Scientist: An arginine on a target helix sits ringed by binder side chains, with a pair of tyrosines close by. The target is the ribonuclease P protein component from Bacillota, and the binder is a 94-residue minibinder.

Target sequence: MNKKTTLKLNRDFRRLYYKGSSAVHPLIVTYASKNRLGYNRIGITVTKKIGKAVCRNRCKRIIRAAFAQVNTQIEQGWDFVFVARMKTPQAKSTELEPVLKKQIQSLTRPDKSKPNANPAKAKGRSPKKNLPKGQKASEHRGAAREQ

Starting binder: LEEARELLREYYRDLGADLSDRQVDDLIDFMERLGYGRSSFRRIYERYGRRGNFNEAFYNEMHQMFIEMIAELDEAQHEEFERILRRIREDNAQ

Modelled complex:
């Protein structure tokens, strides 16, 4: 990943855990939520229970390397958080790649013909425009959104 | 008891969700079954909740507790946790 495409704010992580879709595997837990940036961002969570700093940094390198390979083959415009598990530091990034690809393809798939339709569509409210509030996101024309 | 409720309500209020009594109790019951119970919430409450001092350090400590739990869930436990959160999101979408 050549650009700075990492989640930095703790609130962005917390929001993703609350609102995001997720998938669990013995090697990794993945959360995903759509963003408005046109490119993918990732955050990586490694708890202290995983081990000492060297071990935790290995988890981050493994996950970053696996995601870099997968990122060329998946939908853009998503935020992901990857949560390392106890087995993560023992894996190779090449073992993690297919796990991430499968999880991400499932998590970013449009909701087509899924029978479980969320019942959230009760009586309607007026739909809003694309960006209903001045969250500043809408004024961006542009180009790289590097932070 | 009431300490955990206050902390969880504030954590999710900051994320845009108001928890009902049932929702906060479901979350507490789930977390207690996983070993995240009285002592974990009490330490946080003594430091932040007793004085109403809900600053970034408070949210970070609550966050750390949640991520430690999430990292250890098996598939069934994770599905149960996601069901609890889904109900909260659905109730707070309107």
């Amino acid at each position: 990943m050549n650009k700075k495409t990492t989640l930095k704010l703790n609130r962005d992580f917390r929001r993703l855990y609350y609102k995001g879709s997720s998938a669990v595997h013995p090697l990794i837990v993945t959360y995903a939520s759509k963003n408005r940036l046109g490119y993918n961002r990732i955050g990586i969570t490694v708890t202290k229970k995983i081990g000492k700093a060297v071990c935790r940094n290995r988890c981050k390198r493994i996950i970053r390397a696996a995601f870099a390979q997968v990122n060329t083959q998946i939908e853009q415009g998503w935020d992901f958080v990857f949560v390392a598990r106890m087995k993560t530091p023992q894996a190779k990034s090449t073992e993690l790649e297919p796990v991430l690809k499968k999880q991400i393809q499932s998590l970013t798939r449009p909701d087509k013909s899924k029978p479980n339709a969320n019942p959230a569509k009760a009586k309607g409210r007026s739909p809003k425009k694309n960006l209903p509030k001045g969250q500043k996101a809408s004024e961006h024309r542009g180009a790289a959104r590097e932070q | 008891l009431e300490e955990a409720r206050e902390l969880l309500r504030e954590y999710y209020r900051d994320l845009g969700a108001d928890l009902s009594d049932r929702q906060v109790d479901d979350l507490i019951d789930f977390m207690e079954r996983l070993g995240y119970g009285r002592s974990s919430f009490r330490r946080i409450y003594e430091r932040y909740g007793r004085r109403g001092n809900f600053n970034e350090a408070f949210y970070n400590e609550m966050h750390q507790m949640f991520i430690e739990m999430i990292a250890e869930l098996d598939e069934a436990q994770h599905e149960e946790f996601e069901r609890i959160l889904r109900r909260i999101r659905e109730d707070n979408a309107q």

How do they meet?

Colleague: That arginine is R14. I reserve such names for target residues and identify binder residues by position. Binder helices 1 and 4 flank R14, helices 1 and 5 surround Y18, and the turn after helix 4 meets R85. All structures and effects on binding here come from computation, not measurement.

Scientist: What about a candidate with H to Y at position 78 and E to D at position 90, both in helix 5? The histidine hydrogen-bonds to S22 and lies against S22 and V24; the glutamate has no lasting contact.

Colleague: Predicted binding is weaker than for the starting design, which remains the current lead. Tyrosine keeps the hydrogen bond and reaches V29, but helix 4 loses some packing, including against Y17 and T47. The larger ring may unsettle the fit, though neither replacement is isolated.

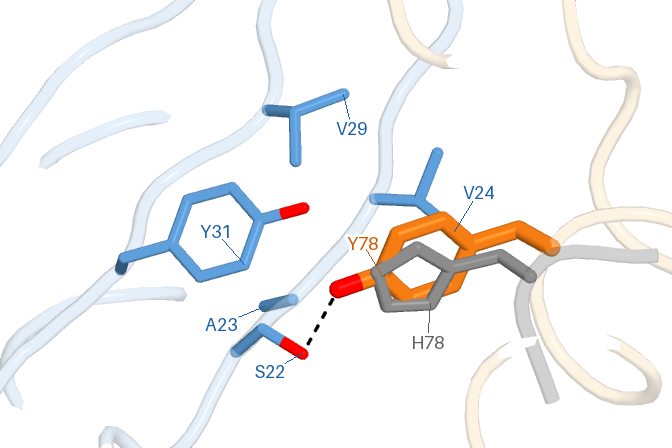
H to Y at position 78 near S22, V24 and V29, with the old side chain gray, the new one orange and target residues blue. Each close-up shows one of several predicted models, with close polar atoms joined by dashes; the description keeps to bonds found in a majority of the models.

Scientist: Consider Y to V at position 11 and N to Q at position 60. The helix 1 tyrosine rests on R14, and the helix 4 asparagine hydrogen-bonds to N10.

Colleague: This candidate ranks far worse. Glutamine still bonds to N10, but valine loses touch with R14. Uncovering the arginine is a plausible cost, and the longer amide may contribute.

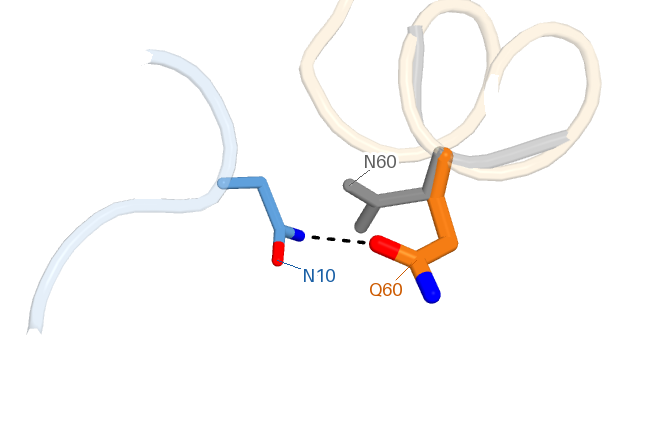
N to Q at position 60 beside N10, with the old binder overlaid on the new pose.

Scientist: And L to W at position 73, E to K at position 82 and R to A at position 89? The loop leucine's backbone bonds to R85. In helix 5, the glutamate bonds to S22, while the arginine bonds to Y18's backbone and lies along Y18 and K19.

Colleague: Together they are predicted to be harmless, without improving anything. The R85 bond survives, lysine only grazes S22, and alanine retains just the Y18 packing. The binder shifts, and a new salt bridge from position 68 to K49 may help offset the losses.

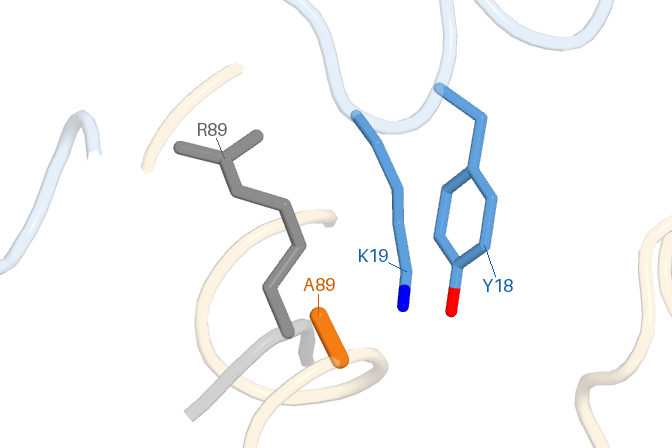
R to A at position 89, with Y18 and K19.

Scientist: Take Y to L at position 59, I to A at position 67 and E to Q at position 82. In helix 4, the tyrosine contacts R14 and the isoleucine contacts Y17, T45 and T47. The glutamate bonds to S22.

Colleague: Predicted binding is stronger, so all three enter the current lead. Leucine still meets R14, while alanine and glutamine hardly reach the target. Elsewhere, position 56 gains a salt bridge to R14, position 60 packs against N10, and histidine 63 meets F13. Smaller side chains may let helix 4 settle better.

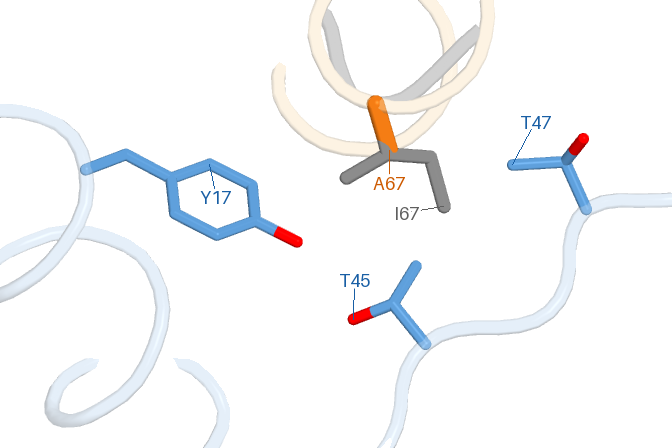
I to A at position 67, with Y17, T45 and T47.

Scientist: What happens with A to Y at position 71 and I to M at position 88? The helix 4 alanine makes a backbone hydrogen bond to R85, and the helix 5 isoleucine leans on Y18.

Colleague: The pair is expected to hurt badly. Tyrosine contacts K49, I50, A84, R85 and M86, but the backbone bond disappears, and methionine scarcely meets Y18. The added packing apparently cannot repay those losses.

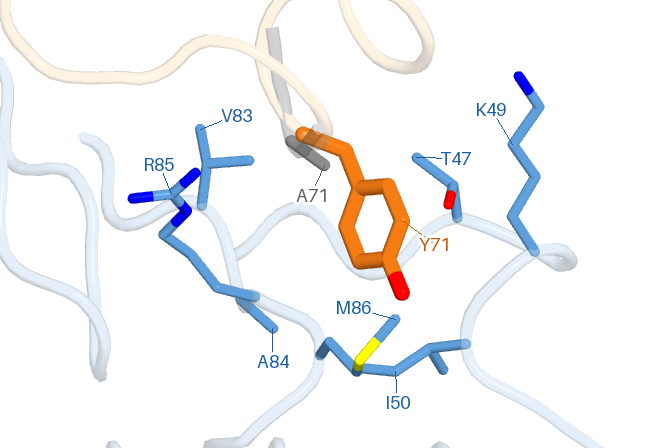
A to Y at position 71, with K49, I50, A84, R85 and M86.

Scientist: How does A to P at position 57 fare? This helix 4 alanine has no regular target partner.

Colleague: It ranks about the same and is not kept. Proline also stays off the target, while alanine 67 gains contact with Y17. Proline often disrupts helices, and the contacts don't explain its tolerance here.

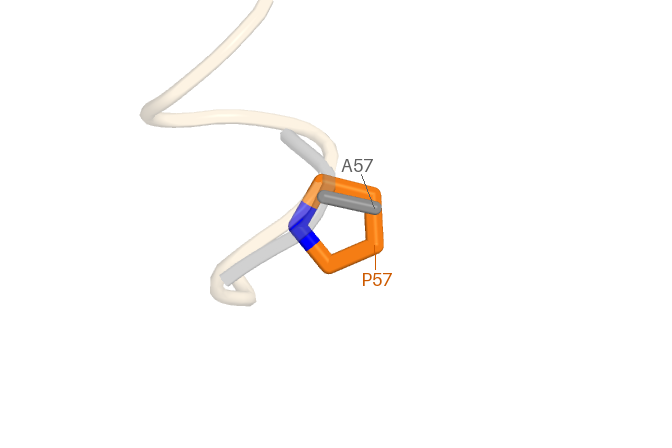
A to P at position 57, with no target residue near enough to draw.

Scientist: Suppose we pair Y to K at position 12 with N to Q at position 60. The helix 1 tyrosine sits against Y18; the asparagine both touches and hydrogen-bonds to N10.

Colleague: That is far inferior by the score. Lysine only brushes Y18, glutamine keeps the bond without the packing, and positions 56 and 63 lose R14. Both candidates with this glutamine also remove a tyrosine, so lost aromatic packing and excess length at position 60 are both possible causes.

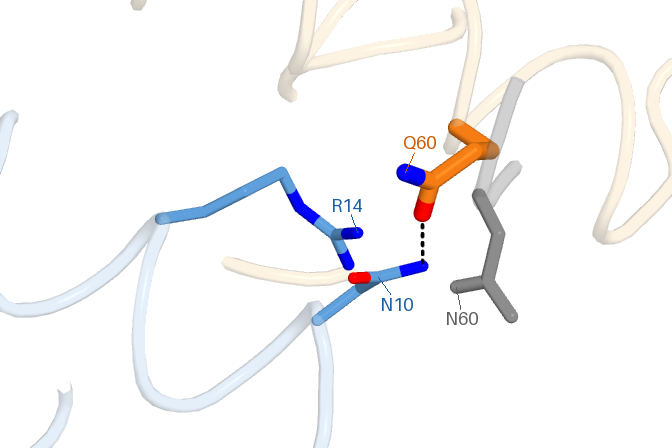
N to Q at position 60, with N10 and R14.

Scientist: What of I to M at position 70 alone? This helix 4 isoleucine nestles among Y17, Y31 and V83.

Colleague: It is predicted to be harmful. Methionine keeps both tyrosines but loses V83, and the binder moves. This hydrophobic patch probably suits a branched side chain better than a flexible, unbranched one.

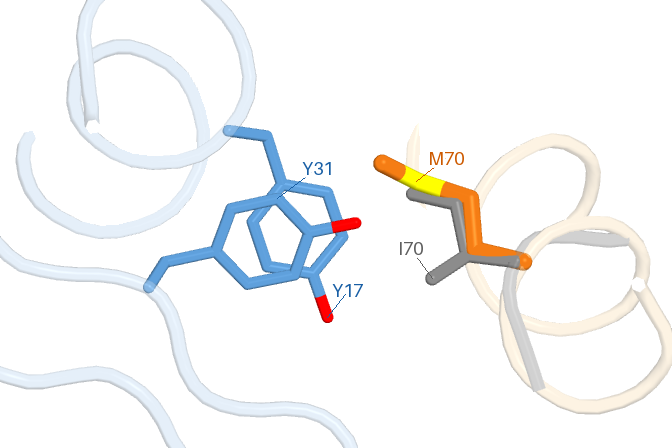
I to M at position 70 near Y17 and Y31, with the old binder overlaid on the new pose.

Scientist: And E to Y at position 72? That glutamate ends helix 4 and forms a salt bridge with K49.

Colleague: Predicted binding is essentially unchanged, so the glutamate stays. In a shifted pose, tyrosine lies against K49 and M86, perhaps trading charge attraction for packing of similar value.

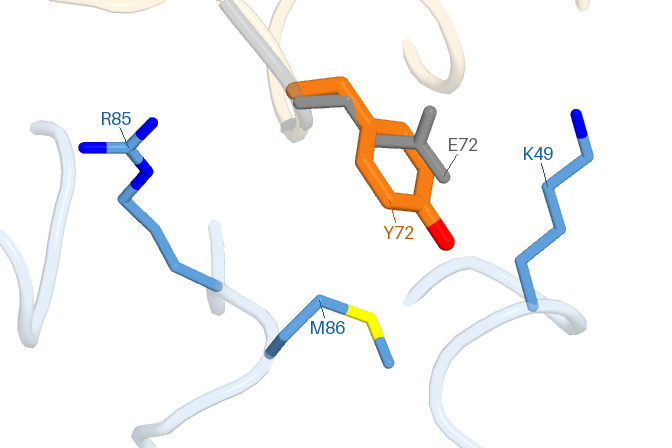
E to Y at position 72, with K49, R85 and M86.

Scientist: Consider L to F at position 73 with R to E at position 89. The leucine's backbone holds R85; the arginine contacts Y18 and K19 and bonds to Y18's backbone.

Colleague: This candidate ranks worse. The R85 bond persists and glutamate keeps the packing, but it cannot donate arginine's hydrogen bond. Alanine also lost that bond without a net penalty, so the accompanying shift, which breaks the bridge from position 56 to R14, may matter more.

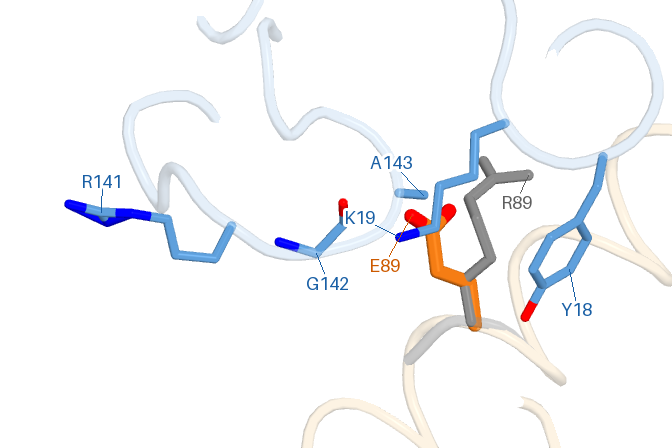
R to E at position 89 near Y18 and K19, with the old binder overlaid on the new pose.

Scientist: What about E to F at position 68, I to V at position 70 and R to M at position 89? The helix 4 glutamate touches T47, the isoleucine meets Y17, Y31 and V83, and the arginine holds Y18 and K19.

Colleague: Predicted binding is much weaker. Phenylalanine touches T47 and K49, valine keeps isoleucine's partners, and methionine packs without the bond to Y18. Removing an acid near K49 and shrinking position 70 could both cost something, but the effects are entangled.

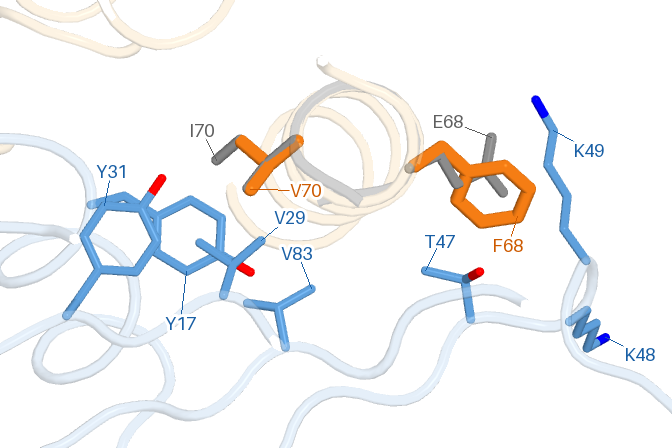
I to V at position 70 and E to F at position 68 near Y17, Y31, T47, K49 and V83, with the old binder overlaid on the new pose.

Scientist: How about Q to N at position 82? The glutamine only skims G20, S22 and Y31.

Colleague: It ranks level with the current lead and is not adopted. Asparagine gains a hydrogen bond to S22, while position 56 loses its bridge to R14. The two may cancel.

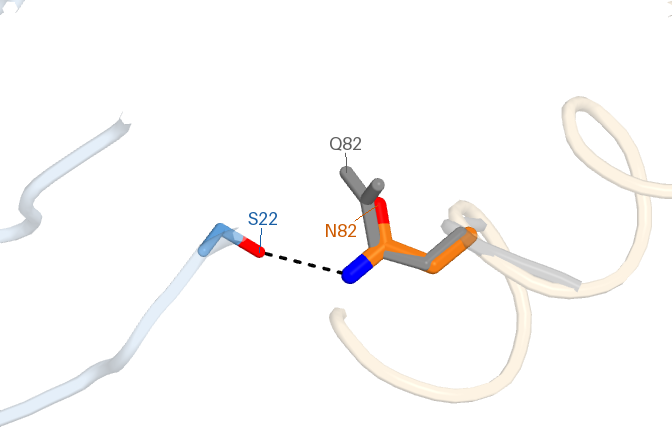
Q to N at position 82 beside S22, with the old binder overlaid on the new pose.

Scientist: Take D to E at position 74, Q to L at position 82 and I to M at position 88. The loop aspartate grazes R85, the glutamine skims the S22 area, and the isoleucine contacts Y18.

Colleague: The combination is expected to hurt. The new residues make much the same contacts, but positions 56 and 63 lose R14 and position 60 loses its N10 packing. The cost may therefore arise indirectly, along helix 4.

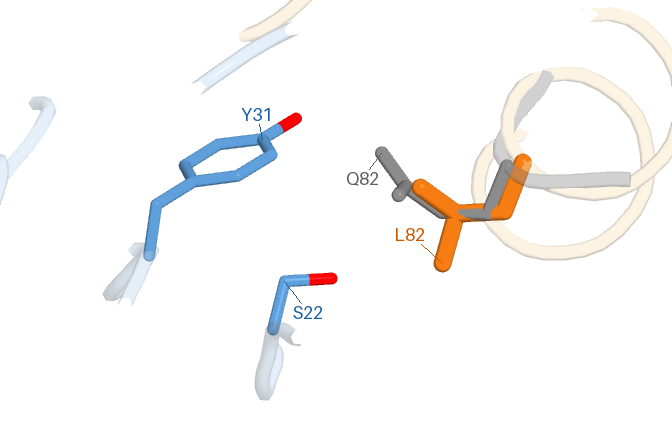
Q to L at position 82 near S22 and Y31, with the old binder overlaid on the new pose.

Scientist: And D to W at position 14, L to K at position 15 and L to Q at position 59? The helix 1 aspartate forms salt bridges with R11 and R14, plus a backbone hydrogen bond to R11. Both leucines touch R14, and leucine 15 also meets Y18.

Colleague: This ranks far worse. Tryptophan hardly contacts R14, and lysine, though still on Y18, puts positive charge beside that arginine. Glutamine keeps its R14 contact. Exchanging attraction for repulsion is the likely problem.

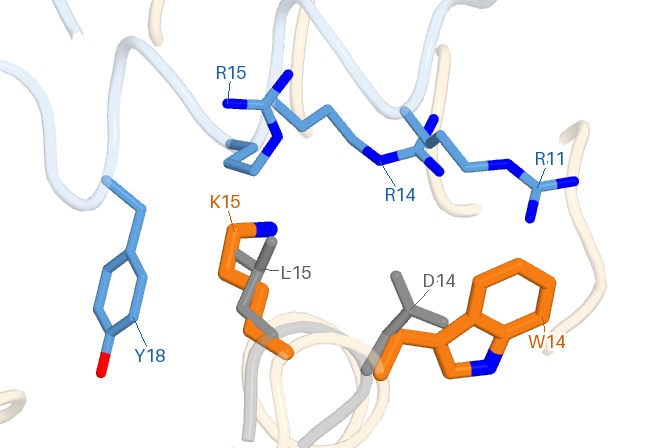
L to K at position 15 and D to W at position 14, with target R11, R14, R15 and Y18.

Scientist: What does D to Q at position 14 do alone, replacing that same partner of R11 and R14?

Colleague: It is predicted to be very harmful. Neutral glutamine makes no persistent target contact, so the salt bridges and backbone bond are gone. This isolates the aspartate and suggests that its charge anchors helix 1.

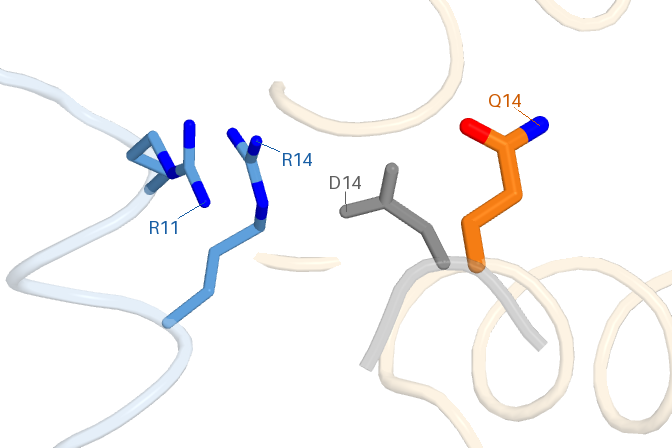
D to Q at position 14, with target R11 and R14.

Scientist: Consider E to R at position 32, L to Y at position 59 and A to I at position 67. The helix 2 glutamate has no stable contact, the leucine meets R14, and the alanine just brushes Y17, T45 and T47.

Colleague: The candidate is inferior by the score. Arginine stays off the target, and the two restored residues make their original contacts, but the earlier gains at positions 56, 60 and 63 vanish. That supports the idea that bulk at 59, 67 or both hinders helix 4, although added positive charge could also count.

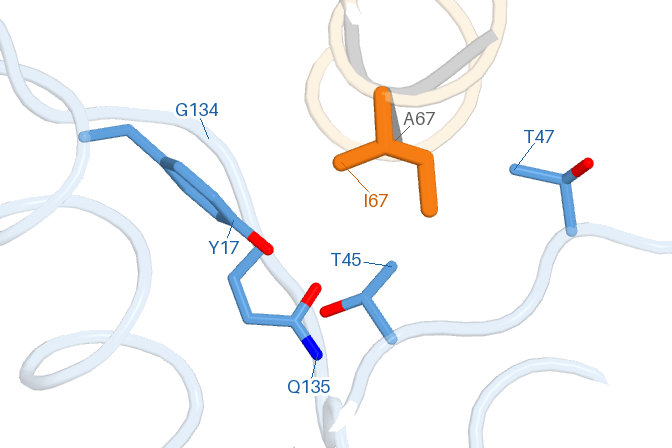
A to I at position 67 near Y17, T45 and T47, with the old binder overlaid on the new pose.

Scientist: What about L to S at position 73, where the leucine bonds to R85 through its backbone?

Colleague: It is expected to help, and serine joins the current lead. The backbone bond remains as the binder shifts. Position 17 gains Y18, position 68 bridges to K49 and position 70 reaches V29, while the position 56 bridge and position 60 packing are lost. A small polar residue may let the loop settle more favorably.

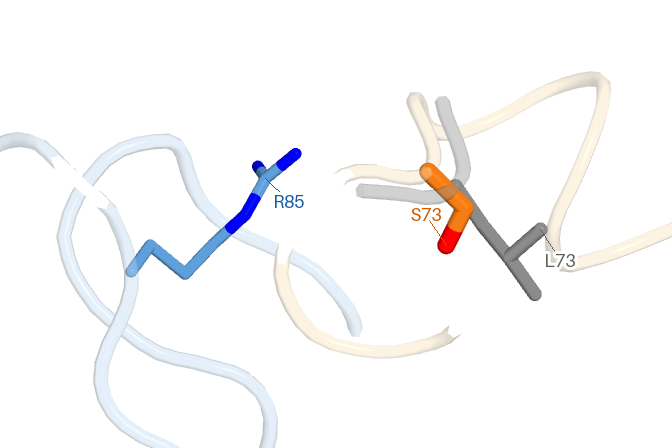
L to S at position 73, with R85.

Scientist: And N to D at position 60 with F to M at position 66, both in helix 4? The asparagine now scarcely reaches N10, and the phenylalanine has no consistent target contact.

Colleague: Predicted binding is stronger, and both are kept. Aspartate hydrogen-bonds to N10, methionine stays off the target, and histidine 63 gains a hydrogen bond to Y17 as the pose adjusts. A short acid plausibly suits this basic surface, but methionine might contribute from within the binder.

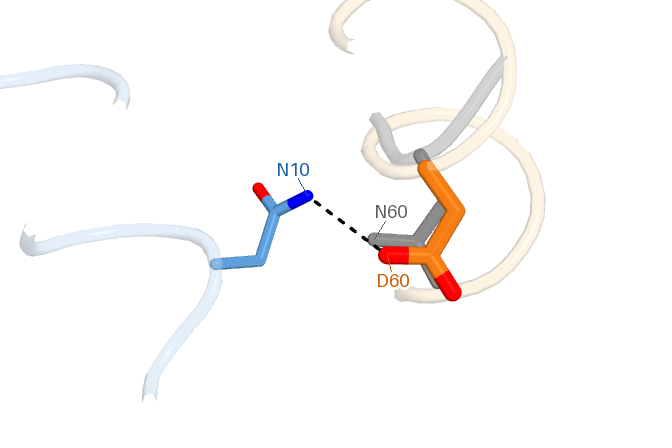
N to D at position 60, with N10.

Scientist: Which design is best overall?

Colleague: That one, which ranks far better than the start and has a confidently predicted interface. It carries leucine 59, aspartate 60, methionine 66, alanine 67, serine 73 and glutamine 82.

Final binder: LEEARELLREYYRDLGADLSDRQVDDLIDFMERLGYGRSSFRRIYERYGRRGNFNEAFLDEMHQMMAEMIAESDEAQHEEFQRILRRIREDNAQ

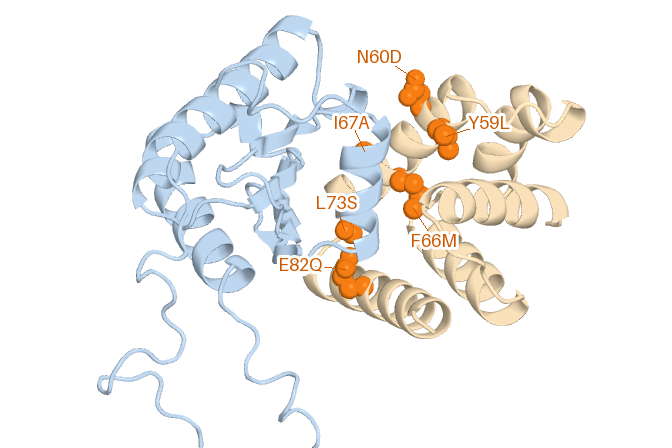
The final complex, with the target pale blue, the binder pale orange and side chains that differ from the start as orange spheres.

Scientist: So what does this target want from a binder?

Colleague: The predictions favor an acid at position 14 facing R11 and R14, with aromatic or aliphatic side chains at 11, 15 and 59 covering R14. Around Y18 they favor hydrophobic packing from positions 12, 15, 85 and 88, with arginine 89 reaching its backbone, though much of that evidence comes from combined replacements.

Along helix 4, the preferred arrangement has a short hydrogen-bond acceptor at 60 for N10, histidine at 63 between N10 and Y17, a small residue at 67, and isoleucine at 70 against Y17, V29, Y31 and V83. Small residues at 71 and 73 offer their backbones to R85, and histidine 78 meets S22 and V24.

The predictions argue against neutralizing position 14, placing positive charge beside R14 or putting methionine at 70. Less directly, they disfavor removing the helix 1 tyrosines or adding bulk at 67 and 71, where a larger side chain can gain contacts of its own while the interface as a whole ranks worse.